The target is a CysO-cysteine peptidase from Solirubrobacterales.

Target sequence: MRVAPALLKEIIAHAREEAPNECCGLVAVRDGEATDVRRAVNQAASPLKFEVDGLEVLHVLDEFEDAGAELGAIYHSHTRTPPYPSQTDINFAANWPGVEWIIVGLDRGGEATVRTYLIEDGNVREL

Starting minibinder sequence: RKKKILSLNPDPEKGKFSEEIFYLFLSEYLIDSASEEQIKKYVEKYKKKVPKMFSKEFISLLRKIKKEVLAQ

This is the structural model for those sequences.
Amino acid sequence: MRVAPALLKEIIAHAREEAPNECCGLVAVRDGEATDVRRAVNQAASPLKFEVDGLEVLHVLDEFEDAGAELGAIYHSHTRTPPYPSQTDINFAANWPGVEWIIVGLDRGGEATVRTYLIEDGNVREL
Amino acid sequence: RKKKILSLNPDPEKGKFSEEIFYLFLSEYLIDSASEEQIKKYVEKYKKKVPKMFSKEFISLLRKIKKEVLAQ
């Protein structure tokens, strides 16, 4: 999907605000374009993993549908490793077929690198 | 009520079906829309059809159930 600079800036700001913990969130899509970014609370509160409350996900997806959109991407940040999916991320992607994965890598100076992936049958393809 | 976490980063134990977890999610999701009796009926109706928990398919089933409740 296409993501406007303003929405990318929101994702990066979220990653910076939560560092050194990982952030996570959901991106709405309509007609191949991102329409909304919804921050989620990382229940793990960890620099190594993220977890999201299932009721939060349900409510966000309802709001996306009410706006005529659907889930386009799930994002999270890496504060210690490059913005490439871990094996755990790859395993989790099997639960979310057709969803894009946006990973924000933060270096020690807080500089952000954003990468987007489609992960199918354990195969990572950068978009 | 005890919060249940739908992990976007799977834990092996969180992927296993649990009728209790299915019921708890429906109860919280439909708290303003369905009676306890209705929730019990939907749990019984769908418990053998629940896909892997904490997945896109599981979420879709919960949202489908909400639509069925609201259409009544």
């Amino acid at each position: 999907m296409r993501v406007a600079p303003a929405l990318l800036k929101e994702i990066i700001a979220h990653a910076r605000e939560e560092a050194p913990n990982e952030c996570c969130g959901l991106v709405a899509v309509r007609d191949g374009e991102a329409t909304d970014v919804r921050r989620a609370v990382n229940q793990a509160a960890s620099p190594l993993k993220f977890e999201v409350d299932g009721l939060e996900v349900l409510h966000v997806l309802d709001e996306f549908e009410d706006a005529g959109a659907e889930l386009g991407a799930i994002y999270h940040s890496h504060t210690r490793t490059p913005p490439y999916p871990s094996q755990t991320d790859i395993n989790f992607a099997a639960n979310w077929p057709g969803v894009e994965w946006i990973i924000v890598g933060l270096d020690r100076g807080g500089e952000a690198t954003v990468r987007t992936y489609l992960i199918e049958d354990g195969n990572v393809r950068e978009l | 009520r005890k919060k249940k976490i739908l992990s976007l980063n799977p834990d092996p134990e969180k992927g296993k079906f649990s009728e209790e977890i299915f019921y708890l999610f429906l109860s919280e999701y439909l708290i303003d829309s369905a009676s306890e009796e209705q929730i019990k009926k939907y749990v019984e109706k769908y418990k053998k059809k629940v896909p892997k928990m904490f997945s896109k398919e599981f979420i879709s089933l919960l949202r489908k159930i909400k639509k069925e409740v609201l259409a009544q």

All structures and effects on binding are computational judgments of a modelled interface, not measurements.

## Mutant 1: I5→V + L6→Q + S7→D + K66→D

The starting design is the first reference. In its N-terminal loop, I5 rests against the target's Q43 and E51, L6 lies on G54, and S7 only grazes the surface. K66, in binder helix 3, forms a salt bridge with the target's D62.

The mutant ranks lower and has no reliable pose. Both new aspartates would sit near acidic target residues, so repulsion is plausible, but no single replacement can be blamed.

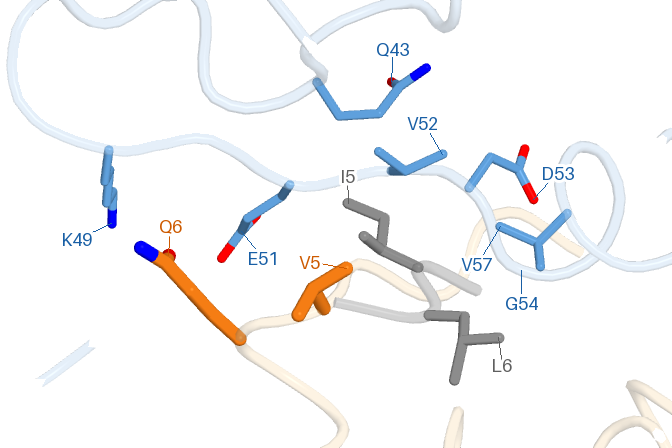
I5→V and L6→Q laid onto the reference pose near target Q43, E51 and G54, with old side chains gray, new ones orange and target residues blue. Throughout, dashed lines are the polar contacts of just the one model drawn; a bond that most other predictions lack is treated as absent in the text.

## Mutant 2: S55→N + R63→K

Both positions lie in binder helix 3. S55 touches the target's N95, while R63 lies against L58 and L61, hydrogen-bonds to the L61 backbone and pairs with D62 and E65.

Predicted affinity is lower. N55 still touches N95, and K63 keeps both salt bridges but loses the leucine contacts and the hydrogen bond. Lysine may reproduce arginine's charge without the reach of its flat guanidinium group, although N55 could also contribute.

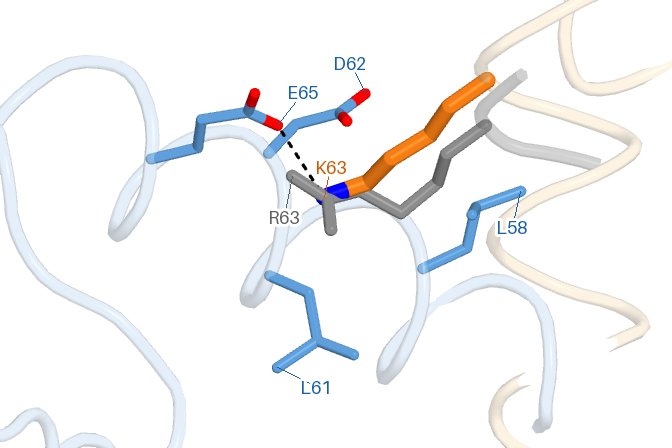
R63→K beside target L58, L61, D62 and E65.

## Mutant 3: K4→H + I5→R + F25→H + I59→L

Binder K4 brushes the target's D53 and G54, and I5 contacts Q43 and E51. F25, in binder helix 1, covers the target's G54 and L55, while I59 in helix 3 meets L58 and W96.

The set is predicted to be tolerated, and the reference stays. Neither histidine holds a steady contact, but R5 pairs with the target's D53 and L59 fills a hydrophobic patch of V57, L58, L61 and W96. Gains and losses may cancel.

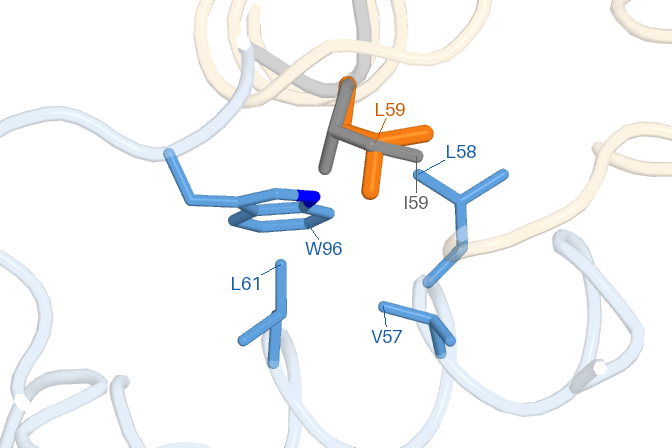
I59→L among target V57, L58, L61 and W96.

## Mutant 4: F25→N + K56→N + I59→E + K67→R

Binder F25 and I59 supply the nonpolar contacts just described. K56 lies over the target's W96 and P97 and hydrogen-bonds to the backbones of N95 and P97, while K67 pairs with E65.

This mutant ranks far lower, with no dependable pose. A likely contributor is E59, which would put a charge against the target's L58 and W96, where shedding water is costly.

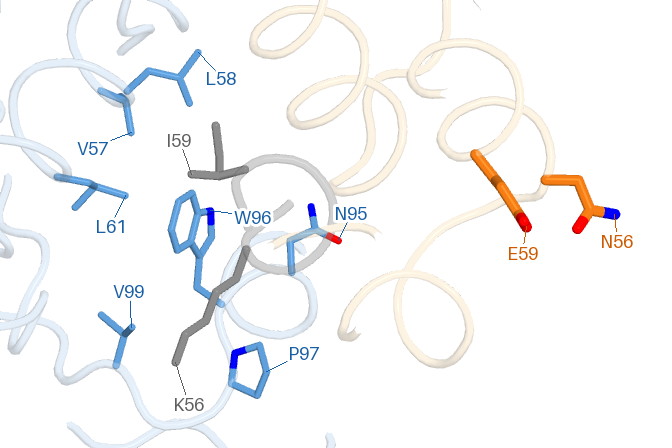
K56→N and I59→E laid onto the reference pose near target L58, N95, W96 and P97.

## Mutant 5: E28→D + F54→N

E28 in binder helix 1 touches the target's L55. Binder F54, in the loop before helix 3, makes only glancing contact with the target's N95 and W96.

The pair is predicted to boost binding and becomes the reference. D28 keeps the L55 contact, N54 settles against the target's N95, and the pose shifts, giving binder L6 a backbone hydrogen bond with the target's G54. A small polar residue may suit the N95 edge better than a poorly engaged ring, but neither replacement is tested alone.

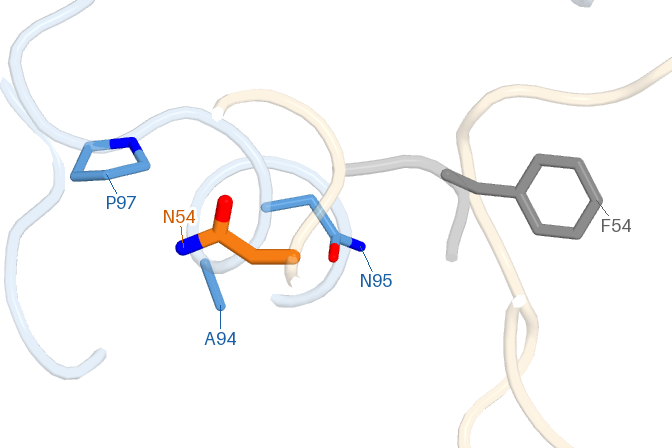
F54→N near target A94, N95 and P97, with the old binder laid onto the new pose.

## Mutant 6: N9→P + F25→V

In the new pose, binder N9 leans on the target's F92 and hydrogen-bonds to W96. F25 covers the target's G54 and L58.

The mutant underperforms badly in silico. P9 retains F92 but loses the hydrogen bond, V25 has no steady partner, and binder I5 leaves the target's Q43 and D53. Proline restricts the backbone and has no polar side chain, so it may distort the loop.

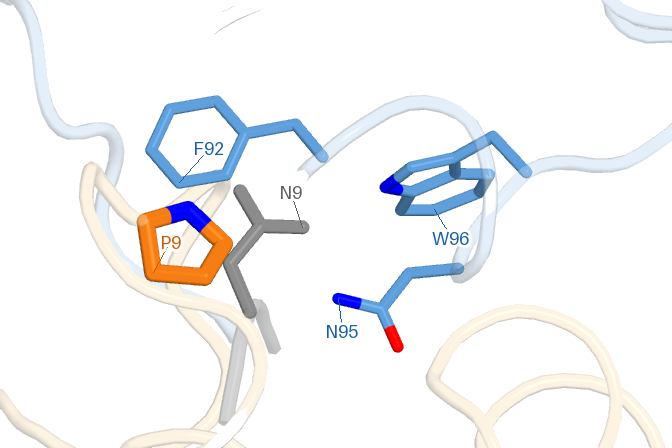
N9→P beside target F92, N95 and W96.

## Mutant 7: I5→H + F25→A

Binder I5 sits against the target's Q43 and D53, and F25 against G54 and L58.

Predicted affinity is essentially unchanged, and the reference is kept. Neither new residue contacts the target consistently, while binder L6 picks up a contact with G54 and Y29 one with L55. Both original side chains appear dispensable, perhaps because their neighbors compensate.

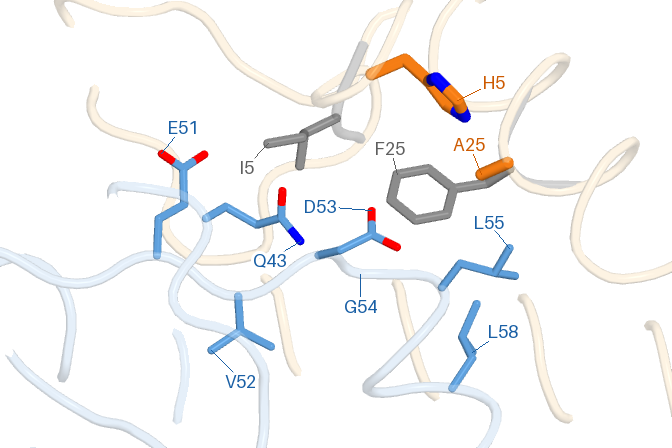
I5→H and F25→A near target Q43, D53, G54 and L58.

## Mutant 8: F25→L + Y29→H + K56→R + R63→K

Beside F25, binder Y29 spans the target's L58, H59 and D62 and hydrogen-bonds to D62. K56 holds the target's N95 and P97, and R63 engages L61, D62 and E65.

These replacements are predicted to diminish binding sharply. L25 moves to the target's L55 and R56 preserves its hydrogen bonds, but H29 touches only L58 and K63 keeps only its salt bridges. Binder K66 also loses D62. The cost probably comes from a weaker hold around the target's L61 and D62.

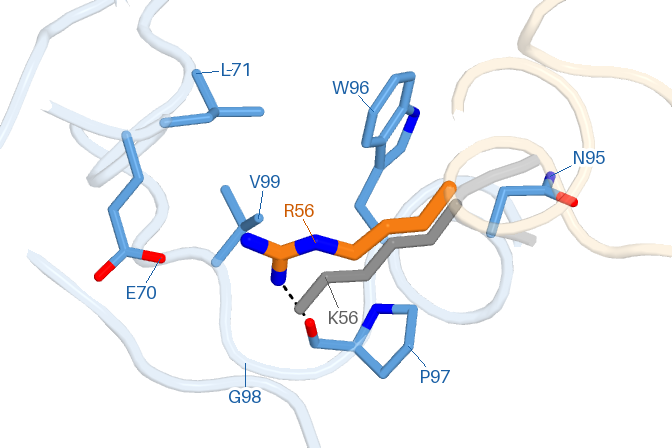
K56→R near target N95, W96, P97 and V99.

## Mutant 9: N9→F + S55→F

Binder N9 contacts the target's F92 and hydrogen-bonds to W96. S55 nestles against N95 and W96, its backbone paired with that of N95.

The double mutant ranks lower. F9 reaches the target's F50, I74, F92, W96 and W101, but the W96 hydrogen bond disappears, and F55 loses the backbone pairing. The added hydrophobic contact apparently cannot repay these losses.

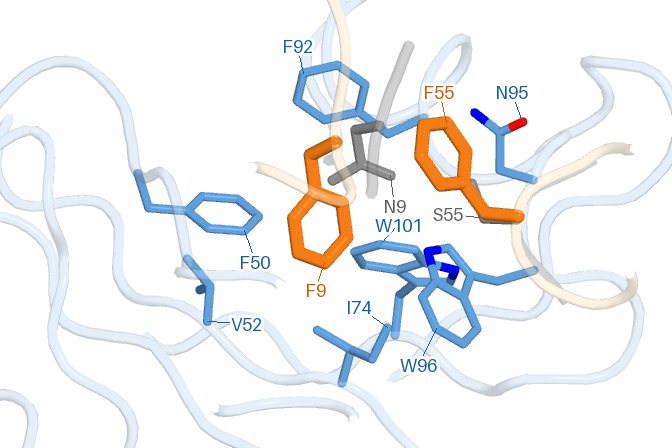
N9→F and S55→F near target F50, I74, F92, N95, W96 and W101.

## Mutant 10: F25→Y + S55→N + I59→P + R63→Q

Binder F25 covers the target's G54 and L58. Along binder helix 3, S55 meets the target's N95 and W96, I59 meets L58, L61 and W96, and R63 bridges D62 and E65.

Predicted affinity is much lower. Y25 stays on the target's G54 and N55 keeps serine's contacts, but P59 touches only L61 and Q63 trades both salt bridges for a hydrogen bond to D62. Proline also tends to break helices, so shape, packing and charge may all suffer.

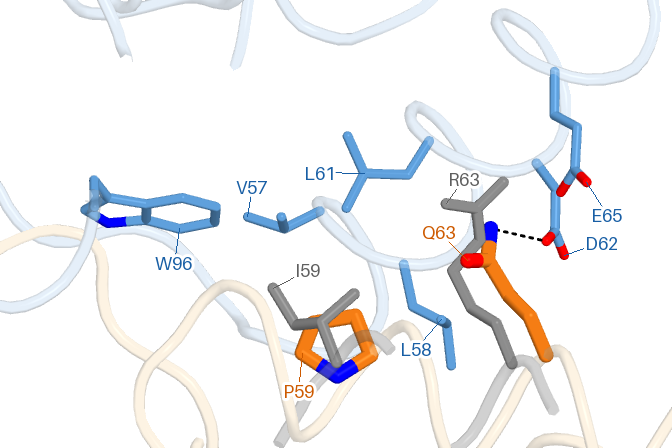
R63→Q and I59→P near target L58, L61, D62, E65 and W96.

## Mutant 11: L8→V

L8, in the binder's N-terminal loop, rests on the target's G54 and V57.

This replacement outperforms the reference in silico and is carried forward. V8 keeps both contacts and adds the target's W96. The shorter side chain may let the loop sit closer in this setting, linking the target's helix to the tryptophan.

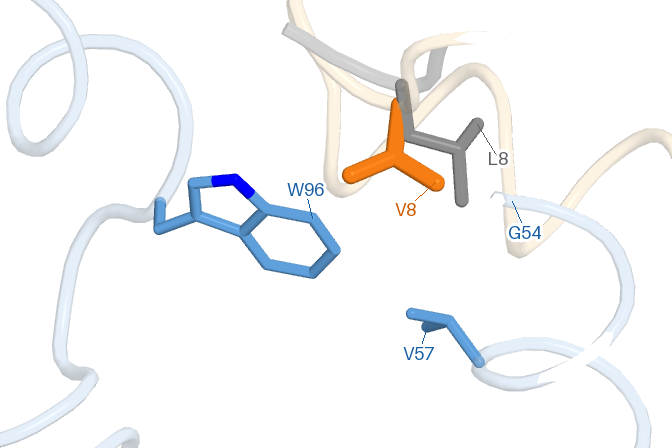
L8→V beside target G54, V57 and W96.

## Mutant 12: S55→V

Binder S55 fits against the target's N95 and W96, with its backbone hydrogen-bonded to N95.

Valine is predicted to be damaging. It touches both residues and keeps a hydrogen bond to N95, but the backbone-to-backbone pairing is gone. Binder L6 also loses its hydrogen bond to the target's G54, and V8 leaves G54 and V57. The site seems too tight for even modest extra bulk.

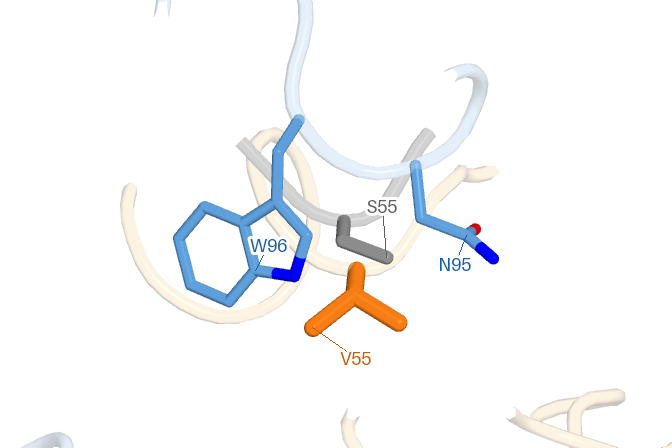
S55→V beside target N95 and W96.

## Mutant 13: N9→D + D28→Q

Binder N9 touches the target's F92 and hydrogen-bonds to W96, while D28 contacts L55.

The mutant ranks level with the reference and is not adopted. D9 loses F92 but keeps the W96 hydrogen bond, and Q28 still meets L55. A short hydrogen-bond acceptor may be enough at binder position 9, which would fit the poorer results of mutants carrying proline or phenylalanine there.

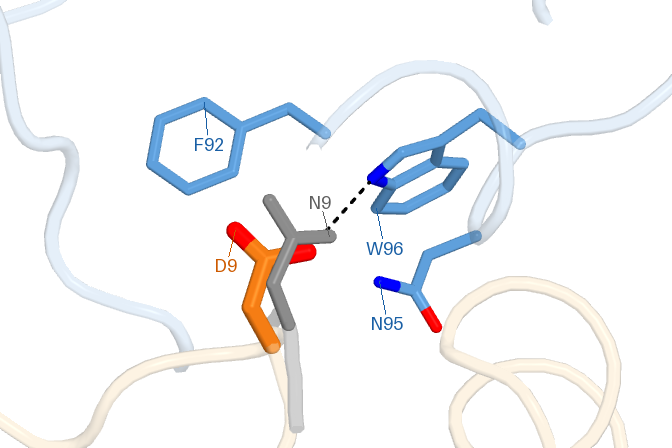
N9→D near target F92, N95 and W96.

## Mutant 14: S55→Y

The binder's serine, at the start of helix 3, again begins in close contact with the target's N95 and W96.

Tyrosine is predicted to diminish binding severely. It adds a contact with the target's F92, yet forfeits the backbone-to-backbone pairing with N95, and binder L6 and V8 lose their hold on G54. As with valine, bulk here probably displaces the binder's N-terminal loop.

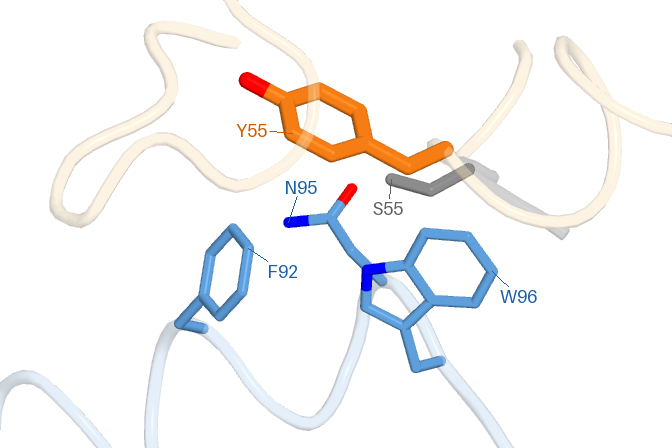
S55→Y near target F92, N95 and W96.

## Mutant 15: L6→F + V8→L

Binder L6 makes a backbone hydrogen bond with the target's G54, and V8 contacts G54, V57 and W96.

The combination underperforms in silico. F6 preserves the hydrogen bond but gains no packing, L8 exchanges the target's G54 for F92, and binder I5 loses D53. Two larger side chains together may push the loop out of position.

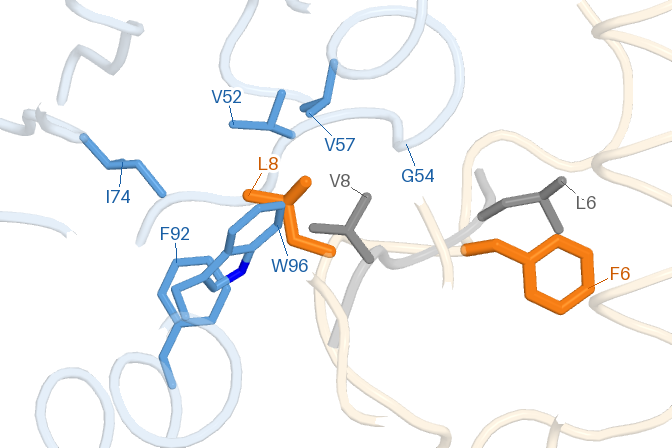
V8→L and L6→F near target G54, V57, F92 and W96.

## Mutant 16: L6→F + N54→I

Binder L6 pairs with the backbone of the target's G54, while binder N54 rests against the target's N95.

This mutant ranks much lower. F6 again holds its hydrogen bond, but I54 turns to the target's G54 and W96, the pose shifts, and binder N9 loses its hydrogen bond to W96. A hydrophobic residue at binder position 54 may encourage a less favorable pose, consistent with mutant 5, though F6 could share the cost.

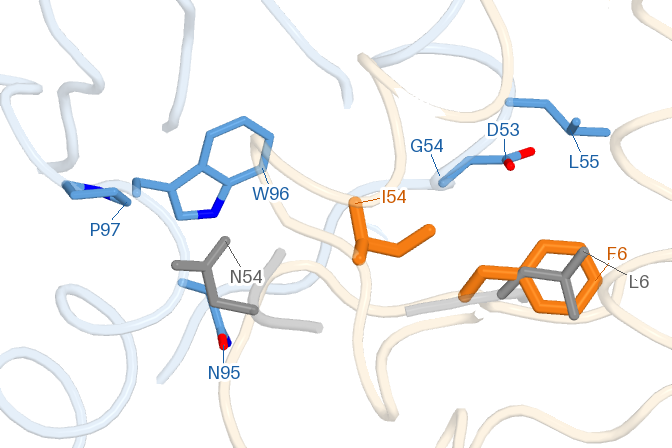
L6→F and N54→I near target G54, N95 and W96.

## Mutant 17: R63→Y

Binder R63 lies along the target's L58, L61 and E65, hydrogen-bonds to the L61 backbone and forms salt bridges with D62 and E65.

Predicted affinity falls. Y63 retains the leucine contacts and backbone hydrogen bonding but cannot form salt bridges, and binder I59 loses the target's W96. Together with the lysine and glutamine mutants, this suggests that the site rewards charge and packing combined.

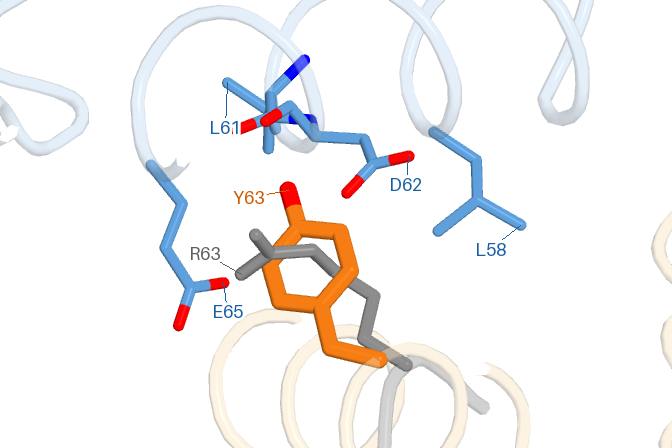
R63→Y beside target L58, L61, D62 and E65.

## Mutant 18: V8→L + D11→E + F25→Q + K56→L

Binder V8 touches the target's G54, V57 and W96, D11 has no steady partner, and F25 covers G54 and L58. K56 lies on the target's P97 and hydrogen-bonds to the N95 and P97 backbones.

The set is predicted to be advantageous and becomes the reference. L8 adds the target's L58, Q25 keeps phenylalanine's contacts, and E11 stays unengaged. L56 loses the P97 hydrogen bond but keeps the N95 pairing and spreads over W96, P97 and V99. Binder N9 and S55 gain hydrogen bonds to the target's F92 backbone and W96, respectively.

Leucine plausibly suits this nonpolar loop surface better than lysine, although no replacement earns the credit alone. The return of L8 suggests that the preferred size there depends on its surroundings.

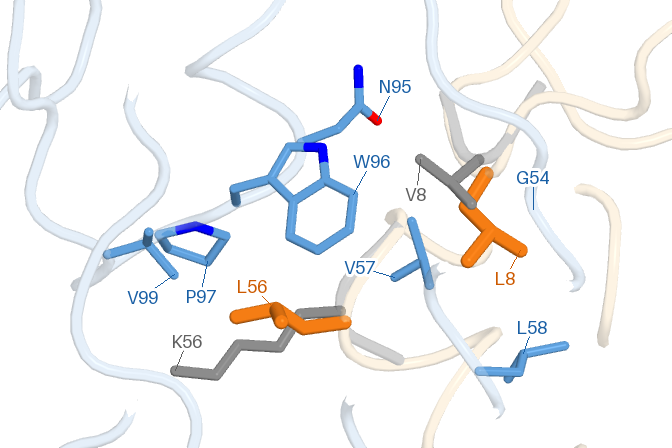
K56→L and V8→L near target G54, V57, L58, W96, P97 and V99.

## The resulting design

Mutant 18 is the best overall, ranking far above the start with a confidently predicted interface. It carries D11→E + F25→Q + E28→D + F54→N + K56→L.

Final sequence: RKKKILSLNPEPEKGKFSEEIFYLQLSDYLIDSASEEQIKKYVEKYKKKVPKMNSLEFISLLRKIKKEVLAQ

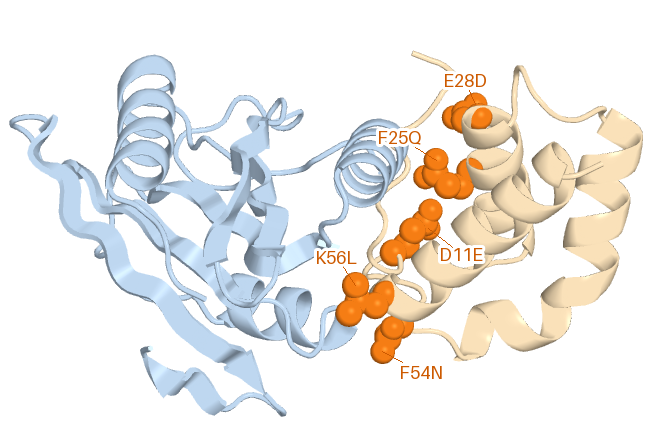
The whole final complex, with the target pale blue, the binder pale orange and side chains that differ from the start as orange spheres.

The predictions favor a binder that covers the target's hydrophobic surface of V57, L58, L61 and W96 with aliphatic side chains: leucine or valine at binder position 8 and isoleucine or leucine at 59. Leucine at 56 extends this cover to the target's P97 and V99.

Around that core, they favor backbone pairing of binder residue 6 with the target's G54, and of residues 55 and 56 with N95. Small polar side chains accompany these bonds: serine at 55, asparagine at 54, and asparagine or aspartate at 9. The target's acidic D62 and E65 are best met by binder R63, supported by Y29, K66 and K67. Binder positions 5, 25 and 28 appear more permissive.

The predictions argue most directly against enlarging binder S55 or replacing R63. Evidence from combined replacements also discourages proline at binder positions 9 and 59, phenylalanine at 6, a hydrophobic residue at 54, and acidic residues at 59 or 66. Extra contacts appear to bring little when they cost the backbone hydrogen bonds that position the binder.